Our target is an XRE family transcriptional regulator from Amycolatopsis.

Its sequence: MSRLSVEAQLVELGKILVAARVERGLTQGELGDALGYTQPNISKMERGKTRIHPHLLDKWITVLEIDSAEAERMRRYNLAARADRVWNARRLAASPAWFHPVFEAEQEAAIVLKWTGERISGMLQTEDYMMEQFQAYGRTDVTDAVHERKLRAKLLDDHPERTYKFILSESAVHRLTRAQTDNPYVALGQVRHLLNLARNYPAATIRFVPFAGGPLHVGPDFTILQFVNSALDRSFAETSNGVQSFLNDTETYETDLQSWESLSSVALSAEESAILLEEAEADLLSTRPPAGRGPGKPLR

The starting minibinder: MTKTEQQDSEYDEYLAVMSFLYAKDNGKLTEEEVQELREHFEGLGYDFDPPGTREFIKKQIKELANLFV

Predicted structure:
Amino acid sequence: MSRLSVEAQLVELGKILVAARVERGLTQGELGDALGYTQPNISKMERGKTRIHPHLLDKWITVLEIDSAEAERMRRYNLAARADRVWNARRLAASPAWFHPVFEAEQEAAIVLKWTGERISGMLQTEDYMMEQFQAYGRTDVTDAVHERKLRAKLLDDHPERTYKFILSESAVHRLTRAQTDNPYVALGQVRHLLNLARNYPAATIRFVPFAGGPLHVGPDFTILQFVNSALDRSFAETSNGVQSFLNDTETYETDLQSWESLSSVALSAEESAILLEEAEADLLSTRPPAGRGPGKPLR
Amino acid sequence: MTKTEQQDSEYDEYLAVMSFLYAKDNGKLTEEEVQELREHFEGLGYDFDPPGTREFIKKQIKELANLFV
């Protein structure tokens, strides 16, 4: 049997739906009320003018008590019609709201794996650190950017049942402890925040890749999201311009997962990493003068 | 398309609809962009006129992410 065109499949699907509704003695309005859809949209779907959302089609089949053989044919027609419609993620990716799909996915992930090479991961940043970082880079949207970072950081508090694993290069710590800055309290607060997470948040693991671990062959910073439903597992890279690619790409995910395993194999343990942070705190609290101090008085 | 590929595609679609709704609500889209995206998703069977569409989609995102396979 040759396949029907998409338009013919939608018209055929619509005929089945009309016949089933009429057999039950329902108006389009009454059916719409039962399904949570407006009468004009019920009419469009029955006339084959649009595809039907799969969840709606399942409810439709249930409400009209359509037998399983007919239901299977209806689902096949609708699936084929929906597969024909072009999904252009690039149009949405150019939207200023692309942050929200990332945040929605992060809210539902069971396991979050984050690699950041040179900076403190956004979820781990204090507000003071966020402000200093954004202002140093000349961001004009600082209020919105801080708000978005705080929403992501709040996930650690809101979902203690999930697993969050962070791997950073130890260089991120040295950028805090060795920085020449007008605001040295920001670095101390950031280190103390990481220590608090390491000590008091069992859902969050923080590990550092030491310089002694040797050269790294890892691309840009990335995030891996793993779900109870592993079909949704995905990764994305973050840059100064935001999320680069969000829609699932199996090849990129497998590459990022392999990178994660390599980083994990050389990273300090969580306990050793906490010691590195304690040493950083001690350095920041030290009374010793910075390197390169000129001659003169004692401590001059 | 396998069942796994269908679930992944469905999840991406829900995330894209949520992105559209948030961008629209926050005034980040022109009227032309709103109309274009609305027509696109209506062609896939979404109805944005009844209340509760956003809550429905958020529920589907959560359920799909937690489905045992």

Every structure and binding effect here is a computer prediction, not a measurement.

We begin with the starting design as our reference and make two swaps, D47->S and A65->V. Binder D47, in a loop, rests on target Y37 and hydrogen-bonds to target N41. Binder A65, in helix 3, sits against target F227 and shares a backbone hydrogen bond with target N229. Together, the swaps are predicted to weaken binding greatly. No reliable bound arrangement emerges, so we have no new contacts to read. Serine may be too short, or valine too bulky, but we cannot separate the two.

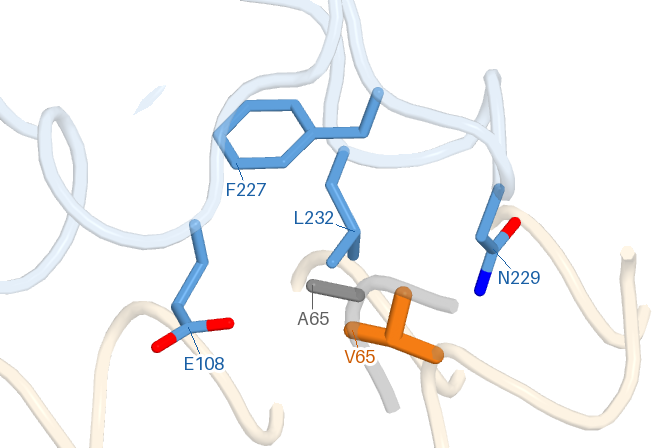
A65->V laid onto the earlier pose, with the old side chain in gray, the new one in orange, and target E108, F227, N229 and L232 in blue. In every panel, a dashed line is a polar contact in that particular model; the text counts only contacts that most of the models share.

The next variant pairs F41->D with L67->F. Binder F41, in helix 2, lies against target W87, while the loop residue L67 only grazes target V228 and N229. For predicted binding, the pair is very harmful, and the reference stays. Again there is no trustworthy pose. Putting a charge where two aromatic side chains met is a plausible cause, though L67->F may contribute.

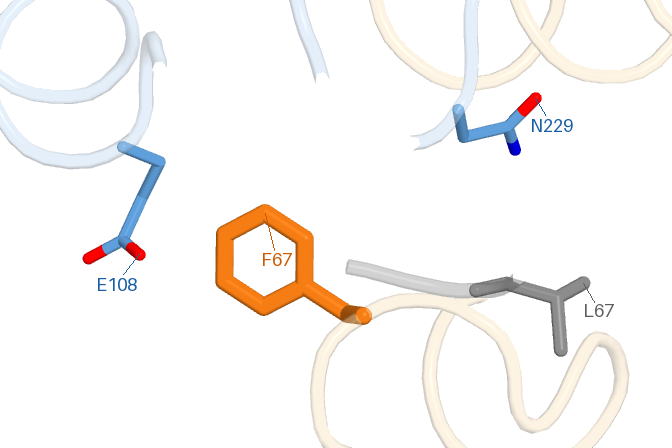
L67->F laid onto the earlier pose, beside target E108 and N229.

Now take Y11->F in helix 1, where the binder's tyrosine nestles against target F227, L232 and R234. Carrying this swap, the design is predicted to bind more strongly, and it becomes the reference. Phenylalanine keeps the same partners. Only the hydroxyl is gone, which suggests that this largely greasy patch suits a ring with no polar group to bury.

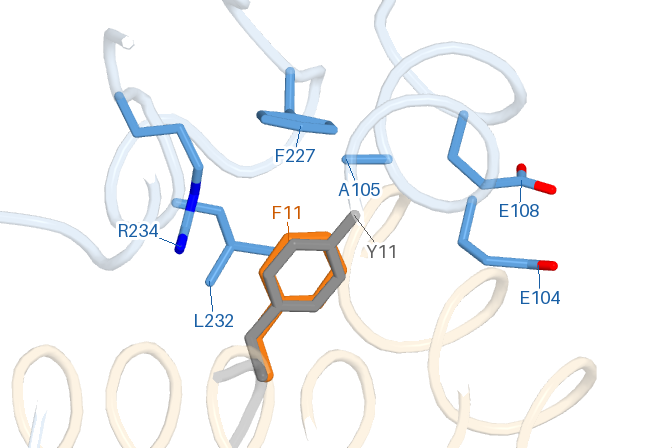
Y11->F among target E104, A105, E108, F227, L232 and R234.

With L67->M we change a binder loop residue that now leans on target N229. Honestly, the modelled mutant looks like a wash, so we keep leucine. Methionine just brushes target V228 and N229, and probably finds little to grip at this edge.

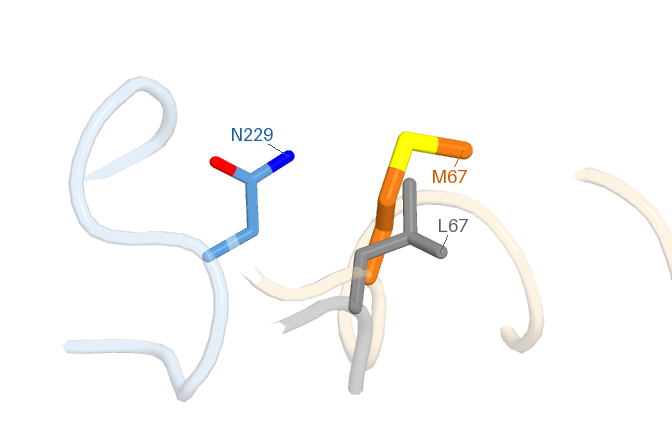
L67->M beside target N229.

Back in helix 3, consider A65->I. In the reference, this alanine touches target E108 and F227 and has its backbone bond to target N229. Given the swap, the variant is expected to fall short of the reference in binding. Isoleucine keeps those contacts and reaches target L232, and binder K62 even gains a salt bridge to target E108, though binder V69 loses touch with target N229. The contacts alone don't explain the decline. Perhaps a branched side chain is awkward where the two backbones come so close.

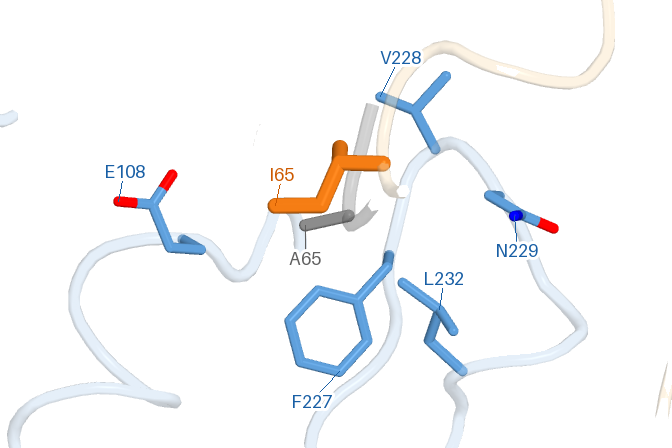
A65->I with target E108, F227, V228, N229 and L232.

D12->E lengthens an acid in binder helix 1 that forms a salt bridge with target R234 and touches target L247. Checked computationally, it makes no real difference, and aspartate stays. Glutamate gives up both partners and lies against target W87, so the new contact may offset the lost ones.

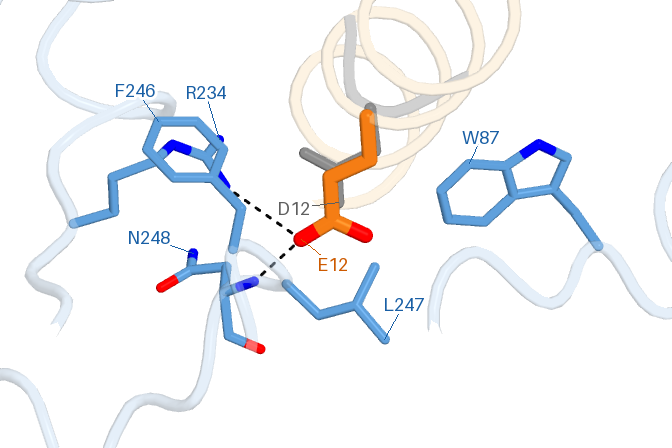
D12->E with target W87, R234, F246, L247 and N248.

One turn earlier on that helix comes D8->V. The binder's aspartate also bridges to target R234, and it touches and hydrogen-bonds to target N248. This swap strengthens predicted binding, and we carry it forward. Valine trades those polar links for contact with target A231 and L232, while elsewhere binder G45 gains a backbone hydrogen bond to target R51. Covering a nonpolar patch is probably worth more here than polar bonds that must compete with water, especially with binder D12 available to pair with the arginine.

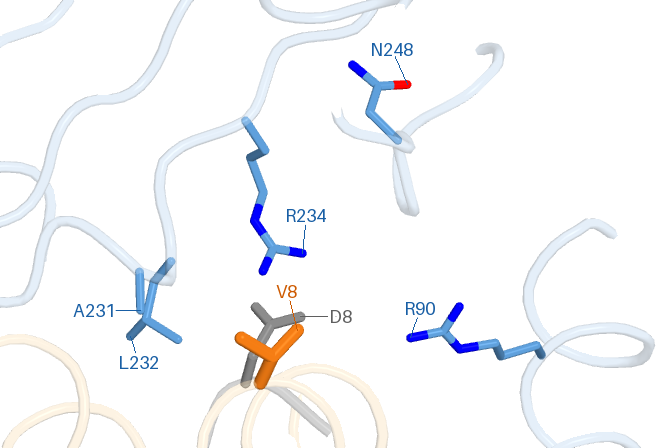
D8->V with target R90, A231, L232, R234 and N248.

Further along helix 1 is A16->Q, at a binder alanine with no consistent target partner in the reference. For computed binding, the swap is inconsequential, and we leave it behind. Glutamine only skims target W87 and L247, and the contacts gained and lost elsewhere may cancel out.

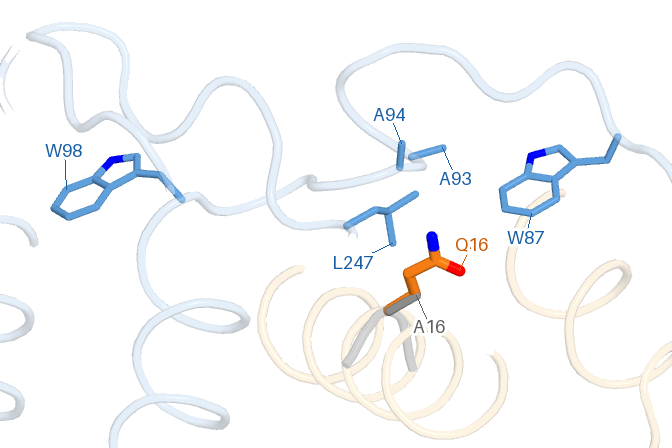
A16->Q near target W87, A93, A94, W98 and L247.

P50->N replaces a binder loop proline that rests on target T38. With asparagine there, the design is predicted to bind no differently from the reference, so proline remains. The new residue hydrogen-bonds to the backbone of target G36, apparently exchanging one modest contact for another.

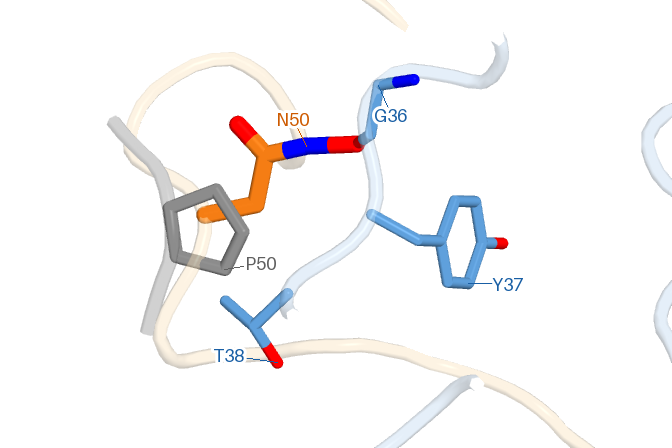
P50->N beside target G36, Y37 and T38.

Now we combine Y46->S and L64->D. Binder Y46, in a loop, lies against target H53, and binder L64, in helix 3, makes a backbone hydrogen bond to target N229. Frankly, the modelled mutant looks like a big step backward, and we drop it. The binder shifts, neither new residue holds a contact, and the hydrogen bond from binder Y14 to target H53 disappears. Serine removes a broad aromatic surface, and aspartate is a poor helix former, so either or both could unseat the binder.

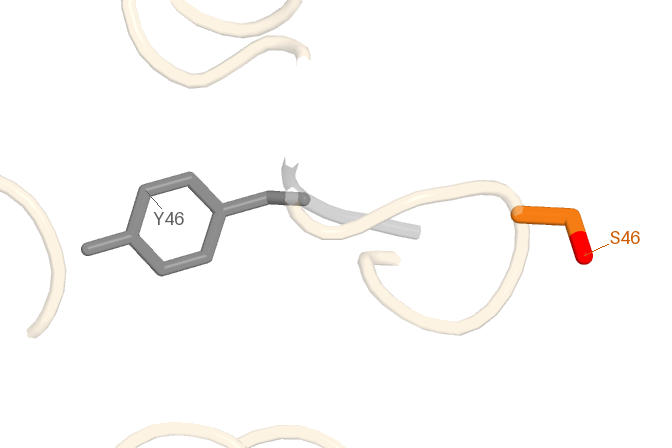
Y46->S, with the old binder laid onto the new pose and no target residue near enough to draw.

F56->Y adds a hydroxyl to a ring in binder helix 3 that touches target H53 and H55. The variant is expected to roughly equal the reference in binding, and is not kept. Tyrosine retains only a glancing contact with target H55, which suggests that snug packing by this particular ring is not decisive.

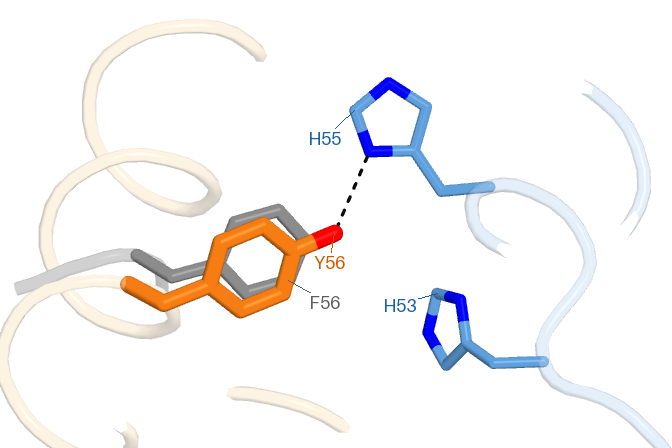
F56->Y beside target H53 and H55.

Next come Y14->R and K58->E. Binder Y14, in helix 1, both presses on and hydrogen-bonds to target H53, while binder K58, in helix 3, hardly reaches target E104. Checked in silico, this looks like a severe downgrade, and the reference stands. The pose moves, both new residues lack stable partners, and binder L15 comes away from target F246. Losing the tyrosine's grip could be responsible, as could placing a glutamate near another acid; the pair doesn't tell us which.

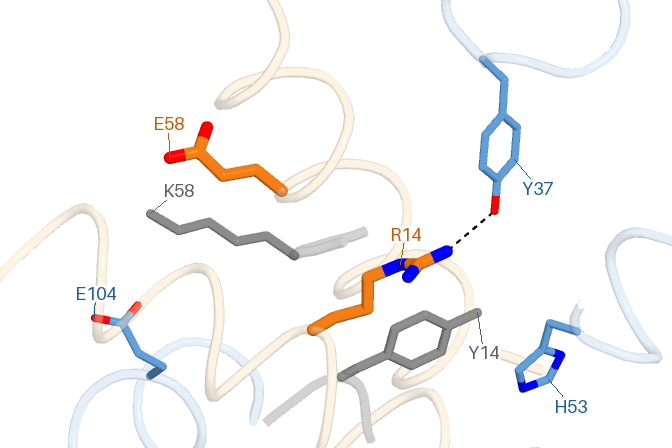
Y14->R and K58->E with target Y37, H53 and E104.

Another variant joins Y22->R to F68->K. Binder Y22, in helix 1, rests on target H100, and the loop residue F68 rests on target V228. These swaps strengthen modelled binding, and both enter the reference. Arginine lies along target F103 and forms a salt bridge with target E104, while lysine scarcely meets target V228. Binder A65 also gains a backbone bond to that valine. Arginine's long stem and charged tip seem well matched to a ring beside an acid, but neither swap is tested alone, so the credit belongs to the pair.

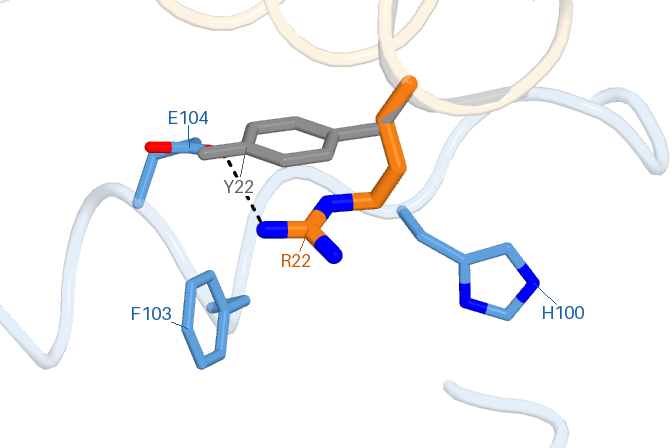
Y22->R with target H100, F103 and E104.

In binder helix 2, H40->Q changes a histidine that lightly touches target R85 and W87. For predicted binding, it is of little consequence, and histidine stays. Glutamine has no lasting contact, so this position is probably peripheral. The hydrogen bond from binder Y14 to target H53 also goes, hinting that this bond by itself is dispensable.

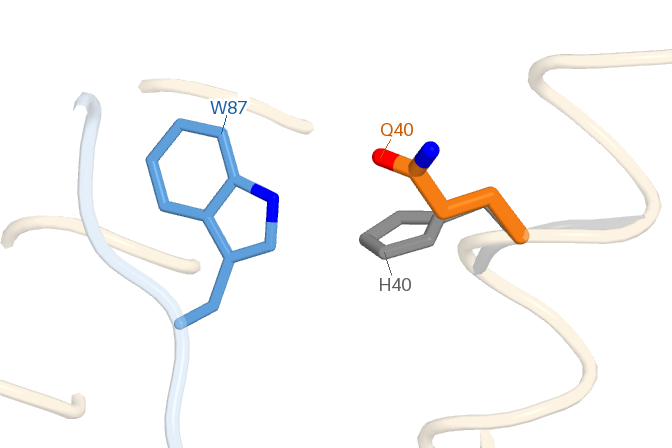
H40->Q near target W87, with the old binder laid onto the new pose.

We return to helix 1 for V8->I, where the binder's valine now sits on target A231. Carrying isoleucine, the design is expected to bind much like the reference, so we keep valine. The larger side chain holds on to target A231 and adds target N248. A small nonpolar residue seems to collect most of what this patch offers.

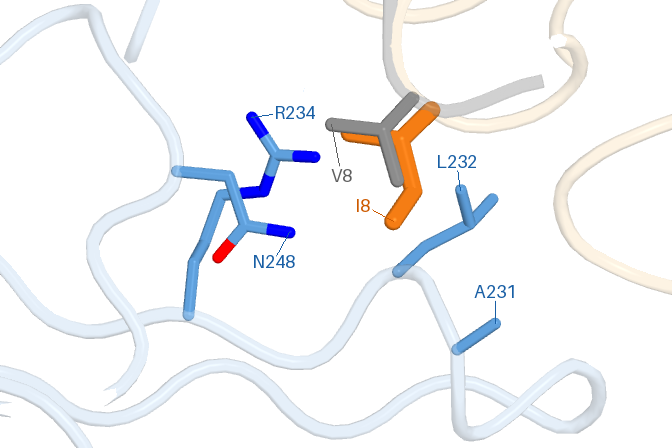
V8->I with target A231, L232, R234 and N248.

L37->F and E39->D both fall in binder helix 2, where the leucine lies against target W98 and the glutamate grazes target R85. In the predictions, this mutant looks like a draw, and neither swap is kept. Phenylalanine meets the same tryptophan and aspartate grazes the same arginine. Preserving each residue's character may explain the tie, despite some contacts lost elsewhere.

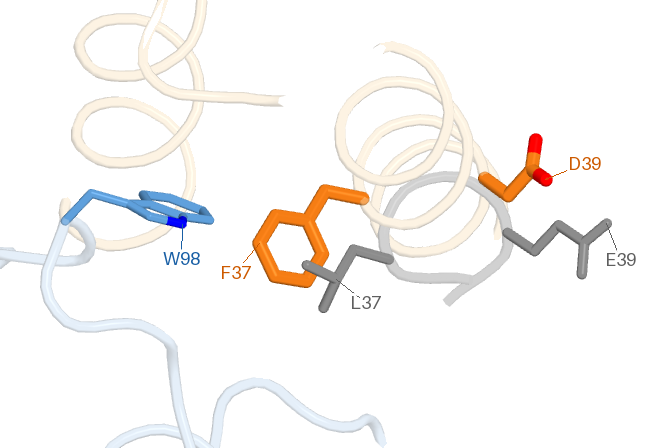
L37->F and E39->D, with target W98.

M18->L alters a residue in binder helix 1 that leans on target E104. Given this swap, the variant is expected to match the reference in binding, and methionine stays. Leucine touches the same glutamate, so either medium-sized nonpolar side chain appears to serve.

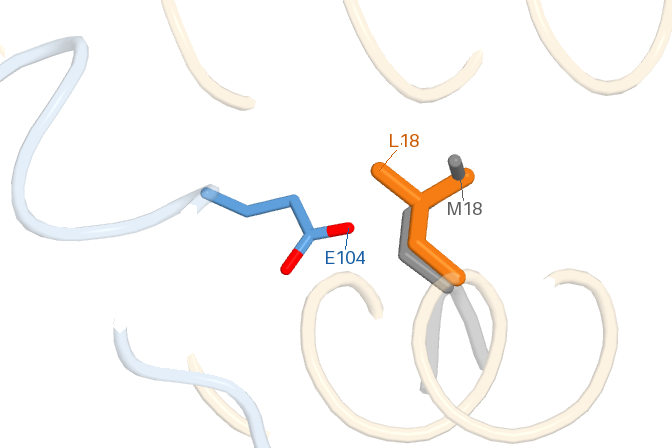
M18->L beside target E104.

The best design overall therefore carries D8->V, Y11->F, Y22->R and F68->K, and it is predicted to bind far better than the start.

Its sequence: MTKTEQQVSEFDEYLAVMSFLRAKDNGKLTEEEVQELREHFEGLGYDFDPPGTREFIKKQIKELANLKV

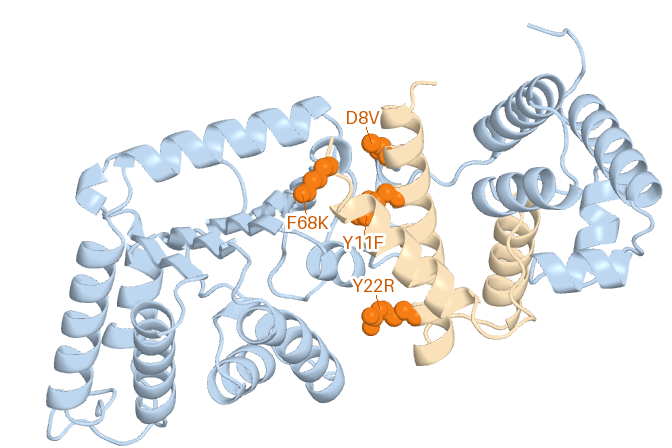
The whole final complex, with the target in pale blue, the binder in pale orange, and the side chains that differ from the start as orange spheres.

So what does this target want from a binder? Along helix 1, the predictions favor valine or isoleucine at position 8 against target A231, and phenylalanine at 11 against target F227, L232 and R234. They also favor arginine at 22, beside target F103 and E104, at least in company with lysine at 68. At binder position 65, where the backbone pairs with target V228 and N229, they prefer a small alanine to a bulky, branched residue.

They also favor keeping binder Y14 and Y46 on target H53, binder F41 on target W87, and binder D47 by target Y37, T38 and N41. That advice is less certain, because each was replaced alongside a second residue. Still, all those double swaps are best avoided, including the ones that put an acid at binder position 41, 58 or 64. The swaps tried at binder positions 12, 16, 18, 37, 39, 40, 50 and 56, like methionine at 67, are tolerated but bring no predicted gain.